The starting design is a 70-residue helical minibinder, modelled against a GNAT family N-acetyltransferase from Latilactobacillus.

Target sequence: MFIETANLTDIGALTTLYQALTTEMHAFQPTNYQEKSSPDFFTWKMMVEDKRQTVYITRNQDQITSFCHVTTAQTSPSNLFISHQFAYVTALYVHPDYRRQGLATVLLVQARTWQSKKQLAFLELTVLGNNQSALQLYQKLGFVTQNQTLRQI

Starting binder sequence: SAAQEAALRELAEFVLRILDLHPDFKDELAEAIVNYIKFMFQARYGLRARLLSDEEMREEIRRRIRRFRQ

Here is the predicted structure of the unmutated complex.
């Protein structure tokens, strides 16, 4: 499999994968996430074409097997926080048939390379609190928990 | 507030990037831009995202587009 940057002809397949991602997020936390959702065409176009963000994909023949959207982000201005510009992964998904083949690792390594090329402070993402498999992968890749949101039930 | 100022600054920078990518941008795309900004804030900030109202965002985007067309 080969890493590519997505283009506009990939939007149909990416929409299907994004919908699968949100369906899985809903399964993890049904009280928090809509069951099925994706960016609209304009949003995909910005994610693909705006130079301050990008979409990396893996492909097997004609099938997109995984994707990662990484964007430039900025710490909210305040007297409390040190200001940073950093890279943030908004979405990462591997098609179920291609899991456990290192595709998520490959995409995150590419996102780290993108972060370095853009001279951004660090690479950050959010993981759902009950998604233990994803958390273990991120920790293995050197991600360190920065904060947690707790809800009383 | 500082959170509203941050949102306005991000909106301003985003509008400028859109105008760089689409120099002939027209006002009828304001709704698509609003949806994009909401999506990106929600994707980054999750359930704690706070934005201007849709109407405030639409008016700010239109004001900036008119300013660049002059």

All structures and changes in binding described here are computational predictions, and none has been checked by measurement.

Helix 3 of the binder supplies most of the interface. Its Ala32, Ile33 and Tyr36 gather around target Phe42, and Tyr36 also lies against target Thr43 and Met46 and hydrogen-bonds to Gln53. Binder Phe39 meets target Tyr18, Pro39 and Thr43, while binder Met40, Ala43 and Arg44 rest on the target's strands. From helix 1, binder Ile18 and Leu21 cover target Met46, and binder Arg17 forms a salt bridge with target Asp50.

## Design 1: R63K

Binder Arg63, in helix 5, has no lasting contact with the target. Compared with the starting design, R63K produces equivalent predicted binding. The lysine also stays off the interface and preserves the positive charge, which probably explains the tolerance. The starting design remains the running best.

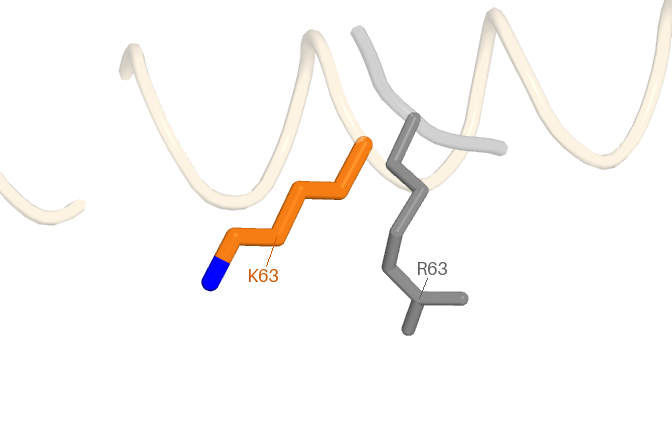
The R63K site, with no target residue near enough to draw; close-ups show the old side chain in gray, the new one in orange and any target residues in blue. Each close-up shows one of several predicted models, with close polar atoms joined by dashes; a bond that most other predictions lack is treated as absent in the text.

## Design 2: A30V

Binder Ala30 belongs to helix 3 but does not consistently touch the target. The likely effect of A30V is that binding gets stronger. Valine makes no stable target contact either, so the interface offers no direct explanation, although its extra nonpolar bulk may improve the binder's own packing. A30V is carried forward.

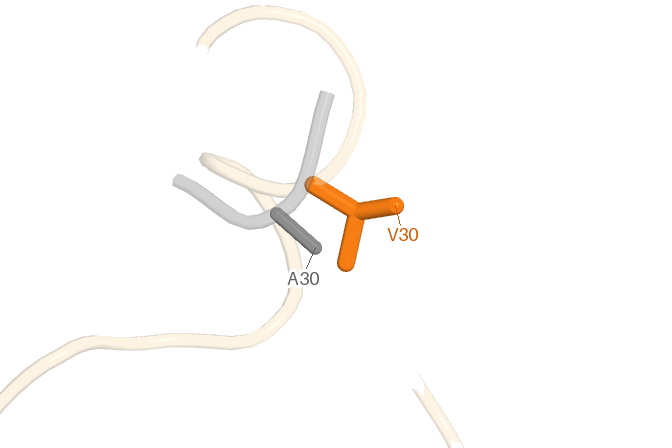
A30V in the binder, with no target residue within drawing range.

## Design 3: A32F, F39I and R44D

Along binder helix 3, Ala32 touches target Phe42, and Phe39 meets target Tyr18, Pro39 and Thr43. Binder Arg44 lies against target Ala73 and Tyr88, with a backbone hydrogen bond to the latter. Predicted binding by the A32F, F39I and R44D variant trails that of the running best by a wide margin.

No reliable pose emerges. Crowding at position 32, loss of the aromatic ring at 39 and a short acidic group at 44 could each contribute, but their effects cannot be separated. None is kept.

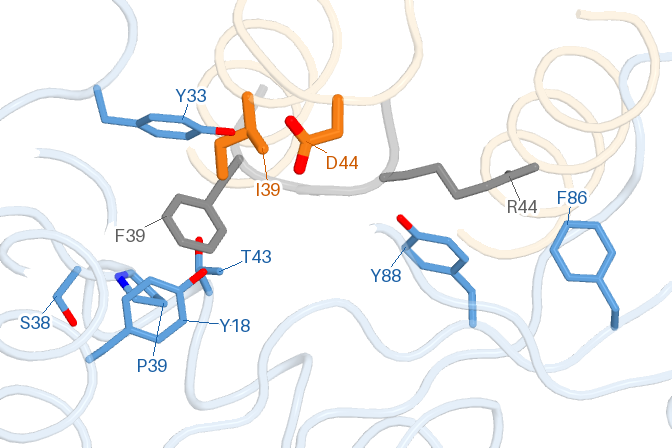
F39I and R44D laid onto the earlier design's pose, near target residues including Tyr18, Pro39, Thr43 and Tyr88.

## Design 4: R44L

Here binder Arg44, beside target Ala73 and Tyr88, is replaced alone. With R44L, the binder is expected to hold the target just as firmly. Leucine stays against Tyr88 but gives up the Ala73 contact and the hydrogen bond. This suggests that nonpolar contact with the tyrosine ring, which either side chain can provide, matters more than positive charge. The running best retains arginine.

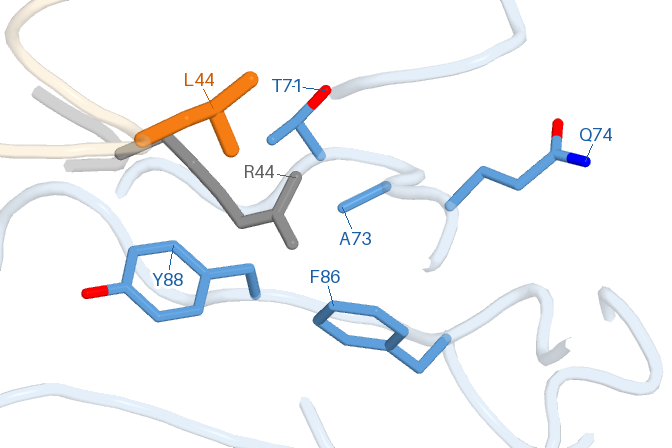
R44L beside target Thr71, Ala73, Gln74, Phe86 and Tyr88.

## Design 5: N35H

Binder Asn35, in helix 3, only grazes target Asp40 and Thr43. Compared with the running best, N35H produces far looser predicted binding. The variant cannot be placed on the target with confidence, and such light original contacts do not explain so large a loss. The rigid imidazole ring may fit poorly next to Asp40. The replacement is dropped.

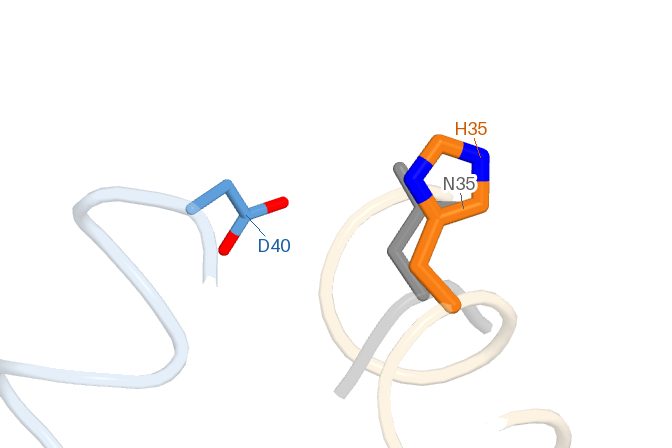
N35H superimposed on the earlier design's pose, next to target Asp40.

## Design 6: I33F

Binder Ile33, also in helix 3, rests against target Phe42. The likely effect of I33F is that binding gets weaker. The new ring only brushes Phe42, although binder Ala6 gains contact with target Pro77. A bulky, inflexible side chain may be hard to accommodate here, even with an aromatic partner nearby. The running best is unchanged.

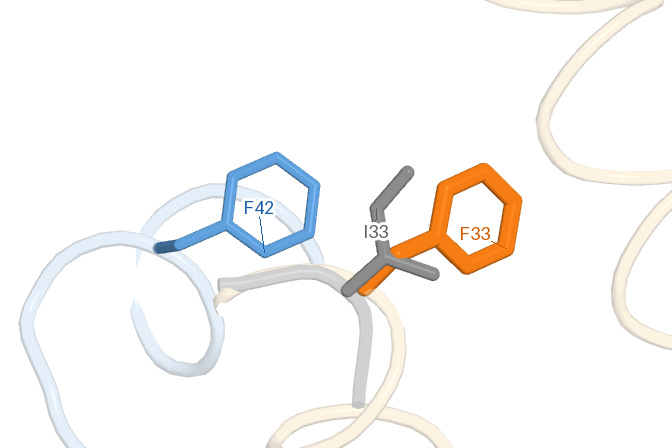
I33F alongside target Phe42.

## Design 7: E59R

Binder Glu59 sits in helix 5, without a persistent partner on the target. Computed binding by the E59R variant surpasses that of the running best. Arginine finds no such partner either, and the salt bridge between binder Arg17 and target Asp50 disappears, so the contacts do not account for the gain. The charge reversal may act through longer-range electrostatics or through the binder's fold. E59R joins A30V in the running best.

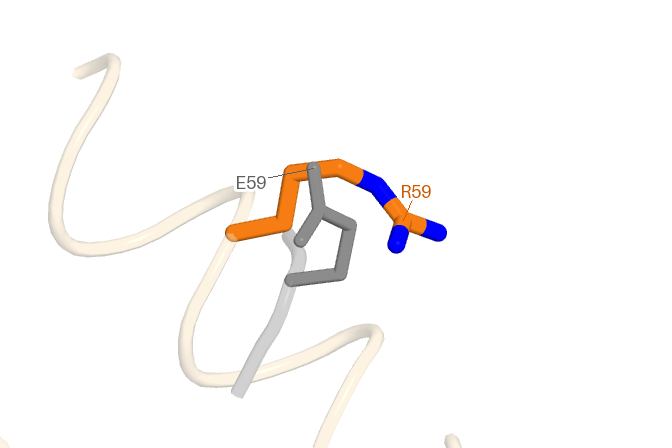
The E59R site, with no target residue close enough to show.

## Design 8: I33M

In the running best, binder Ile33 still lies against target Phe42. With I33M, the binder is predicted to hold the target more firmly. Methionine itself makes only faint contact with Phe42, but binder Phe25 now settles against that ring.

Both phenylalanine and methionine at position 33 reduce the direct contact, with opposite outcomes, so that contact is unlikely to decide the result. A flexible, unbranched chain may instead let neighbouring residues arrange themselves better around Phe42. I33M is carried forward.

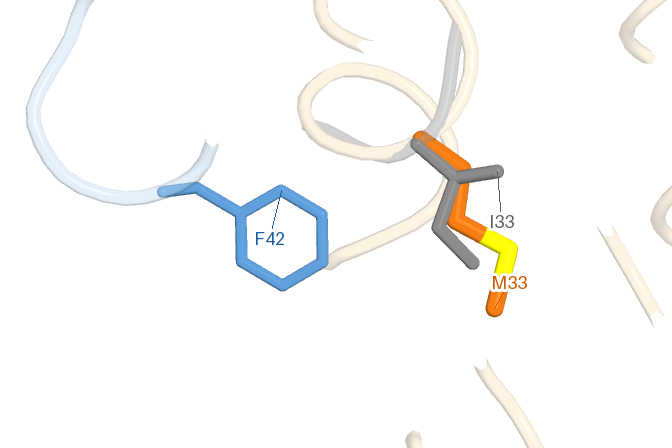
I33M shown with target Phe42.

## Design 9: A43L

Binder Ala43, in helix 3, touches Thr90 on a target strand. Compared with the running best, A43L produces looser modelled binding. Leucine still touches Thr90, but the adjacent binder Arg44 loses its packing against target Tyr88. The larger side chain plausibly props the helix away from the strands where a methyl group allows a close approach. Alanine stays.

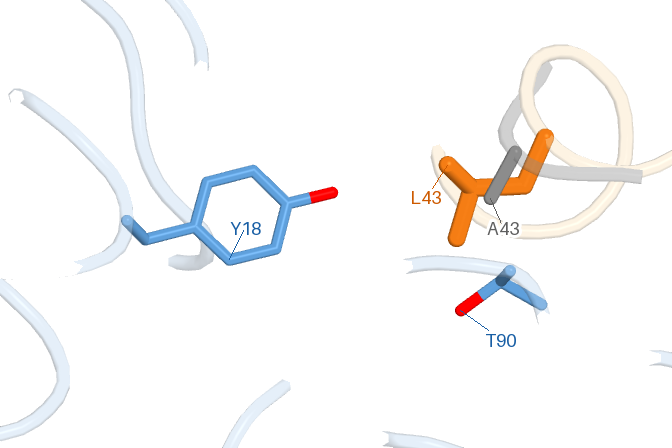
A43L with target Tyr18 and Thr90.

## Design 10: R69K

Binder Arg69, near the end of helix 5, makes no sustained target contact. The likely effect of R69K is that binding gets neither stronger nor weaker. Lysine likewise remains unengaged, and exchanging basic residues outside the interface presumably changes little. The replacement is not adopted.

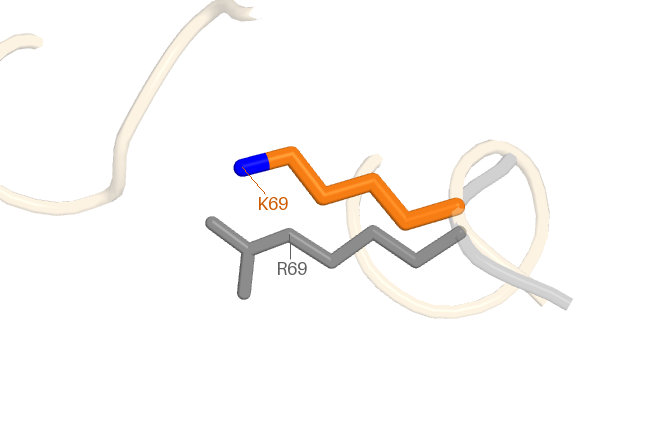
R69K in the binder, with no target residue near enough to appear.

## Design 11: A7M, L11F and L29P

Binder Ala7 and Leu11 lie in helix 1 and Leu29 in a loop, and none touches the target consistently. Predicted binding by the A7M, L11F and L29P variant far surpasses that of the running best.

The new residues also lack stable target contacts, but the pose shifts. Binder Arg17 moves its packing from target Arg52 to Gln74, and binder Leu21 moves from target Met46 to Arg52. Binder His22 gains contact with Met46 as binder Ile18 loses it. The larger hydrophobic residues may reposition helix 1, and proline may stiffen the loop, but no single replacement can be credited. All three are carried forward.

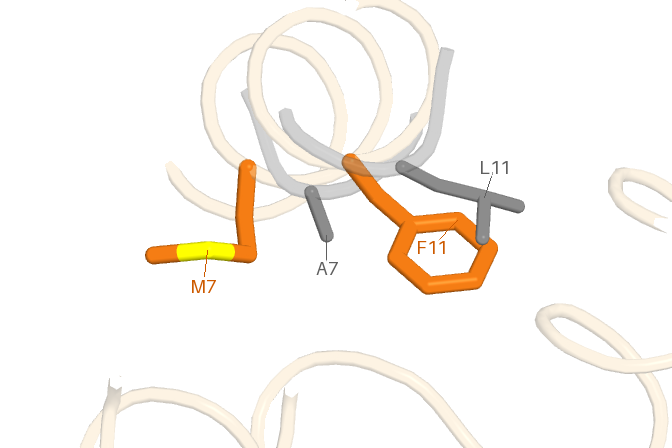
A7M and L11F, with the old binder laid onto the new pose and no target residue close enough to draw.

## Design 12: E28L

Binder Glu28, in a loop, leans on target Phe42. With E28L, the binder is expected to hold the target about as firmly as before. Leucine preserves that contact, while binder His22 comes away from target Met46. The methylene groups of glutamate may already provide enough nonpolar surface, or a local gain may be offset by the lost contact. Glutamate is retained.

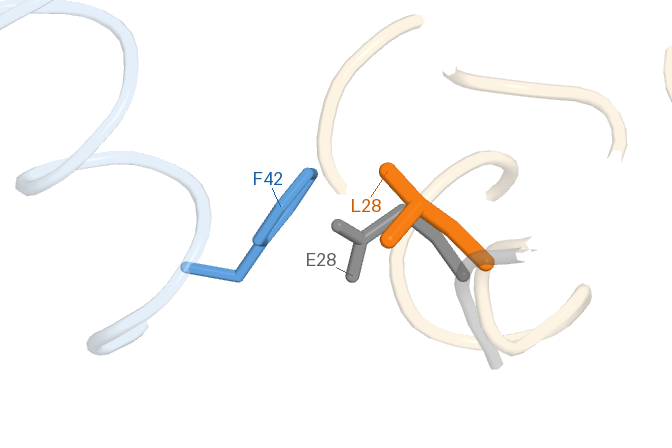
E28L next to target Phe42.

## Design 13: A32R, Y36M and F39I

In helix 3, binder Ala32 touches target Phe42, and binder Tyr36 contacts target Phe42, Thr43 and Met46 and hydrogen-bonds to Gln53. Binder Phe39 sits among target Tyr18, Pro39, Thr43 and Met47. Compared with the running best, A32R, Y36M and F39I together produce much looser predicted binding.

The variant has no dependable pose. Removing both aromatic rings probably strips away central packing, and arginine may crowd Phe42, though the individual effects are unresolved. The set is discarded.

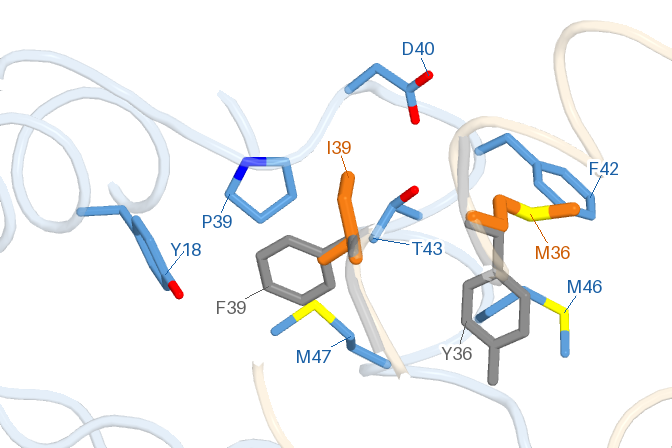
Y36M and F39I placed on the earlier design's pose, among target residues including Tyr18, Phe42, Thr43, Met46 and Met47.

## Design 14: N35R

Binder Asn35 now hydrogen-bonds to target Asp40. The likely effect of N35R is that binding stays about the same. Arginine forms a salt bridge with Asp40, and binder His22 gains contact with target Asp50. The cost of desolvating the charges may cancel the benefit of pairing them. Because the long, flexible arginine is tolerated, the earlier loss with histidine seems more a matter of shape than size, although the surrounding design differs. Asparagine remains.

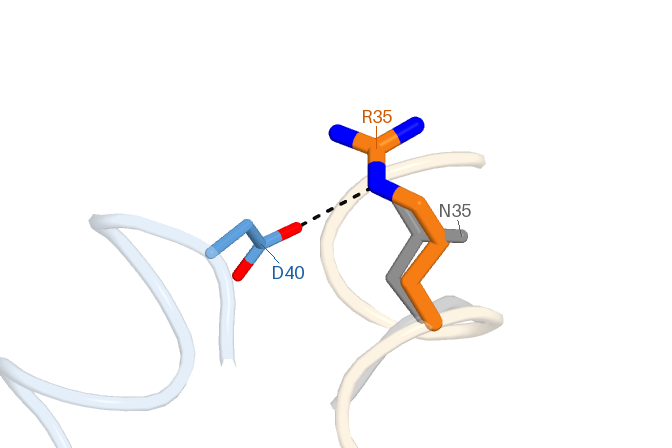
N35R beside target Asp40.

## Design 15: L47K

Binder Leu47, in helix 4, lies against Asn32 and Tyr33 of a target loop. Modelled binding by the L47K variant trails that of the running best. Lysine only skims those residues and target Thr149 and Arg151. Binder Arg50 gains hydrogen bonds to target Asn32 and the backbone of Thr31, but these apparently do not make up for the lost hydrophobic packing. Repulsion from Arg151 may add to the cost. Leucine is kept.

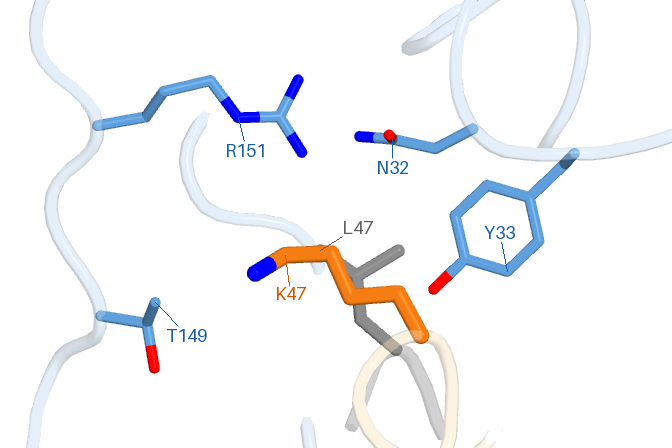
L47K with target Asn32, Tyr33, Thr149 and Arg151.

## Design 16: Y36F, F39M and R44D

Binder Tyr36 and Phe39 cover the target surface around Phe42, Thr43 and Tyr18, with Tyr36 hydrogen-bonded to target Gln53. Binder Arg44 rests on target Phe86 and Tyr88. With Y36F, F39M and R44D, the binder is predicted to hold the target far less firmly.

It adopts a different pose, with binder Phe36 on target Gly102, Thr105 and Val106, and binder Met39 on the target's first three residues, Leu103 and Val106. Binder Asp44 scarcely reaches target Val109 and Thr113. Losing a hydroxyl, a ring and a long side chain together probably undermines the original site, but their shares are unknown. None is carried forward.

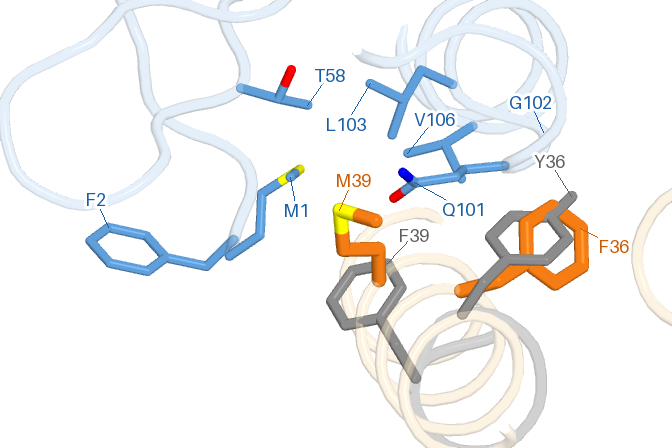
F39M and Y36F, with the old binder laid onto the new pose, near target residues including Met1, Phe2, Gly102, Leu103 and Val106.

## The best design and what the target favors

The best design overall is design 11, which carries A7M, L11F, L29P, A30V, I33M and E59R. Its predicted binding is far stronger than that of the start, and its interface is modelled with confidence.

Final binder sequence: SAAQEAMLREFAEFVLRILDLHPDFKDEPVEAMVNYIKFMFQARYGLRARLLSDEEMRREIRRRIRRFRQ

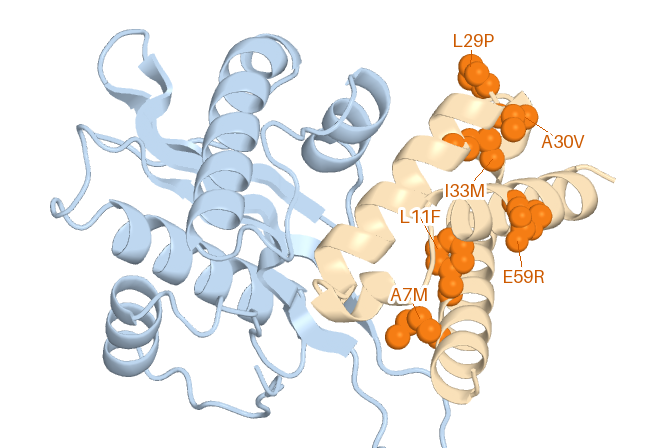
The whole final complex, with the target in pale blue, the binder in pale orange and side chains that differ from the start as orange spheres.

The predictions favor an interface built on binder helix 3. Tyr36 and Phe39 cover the largely hydrophobic target patch of Tyr18, Pro39, Phe42, Thr43, Met46 and Met47. Aromatic residues appear preferable at both positions, although they are only ever replaced in combination with others. Binder Phe25, Glu28 and Ala32 surround target Phe42, and binder Met40, never varied, lies on target His69 and Thr71.

Elsewhere on the binder, the predictions favor a small residue at 43, a side chain with enough nonpolar length to meet target Tyr88 at 44, and a hydrophobic residue at 47. Position 35 accepts asparagine or arginine opposite target Asp40, and position 33 does best with flexible methionine. They disfavor phenylalanine at 33, histidine at 35, leucine at 43 and lysine at 47. Every predicted gain comes from new side chains with little or no target contact, which suggests preserving the central contacts while adjusting the residues that support them.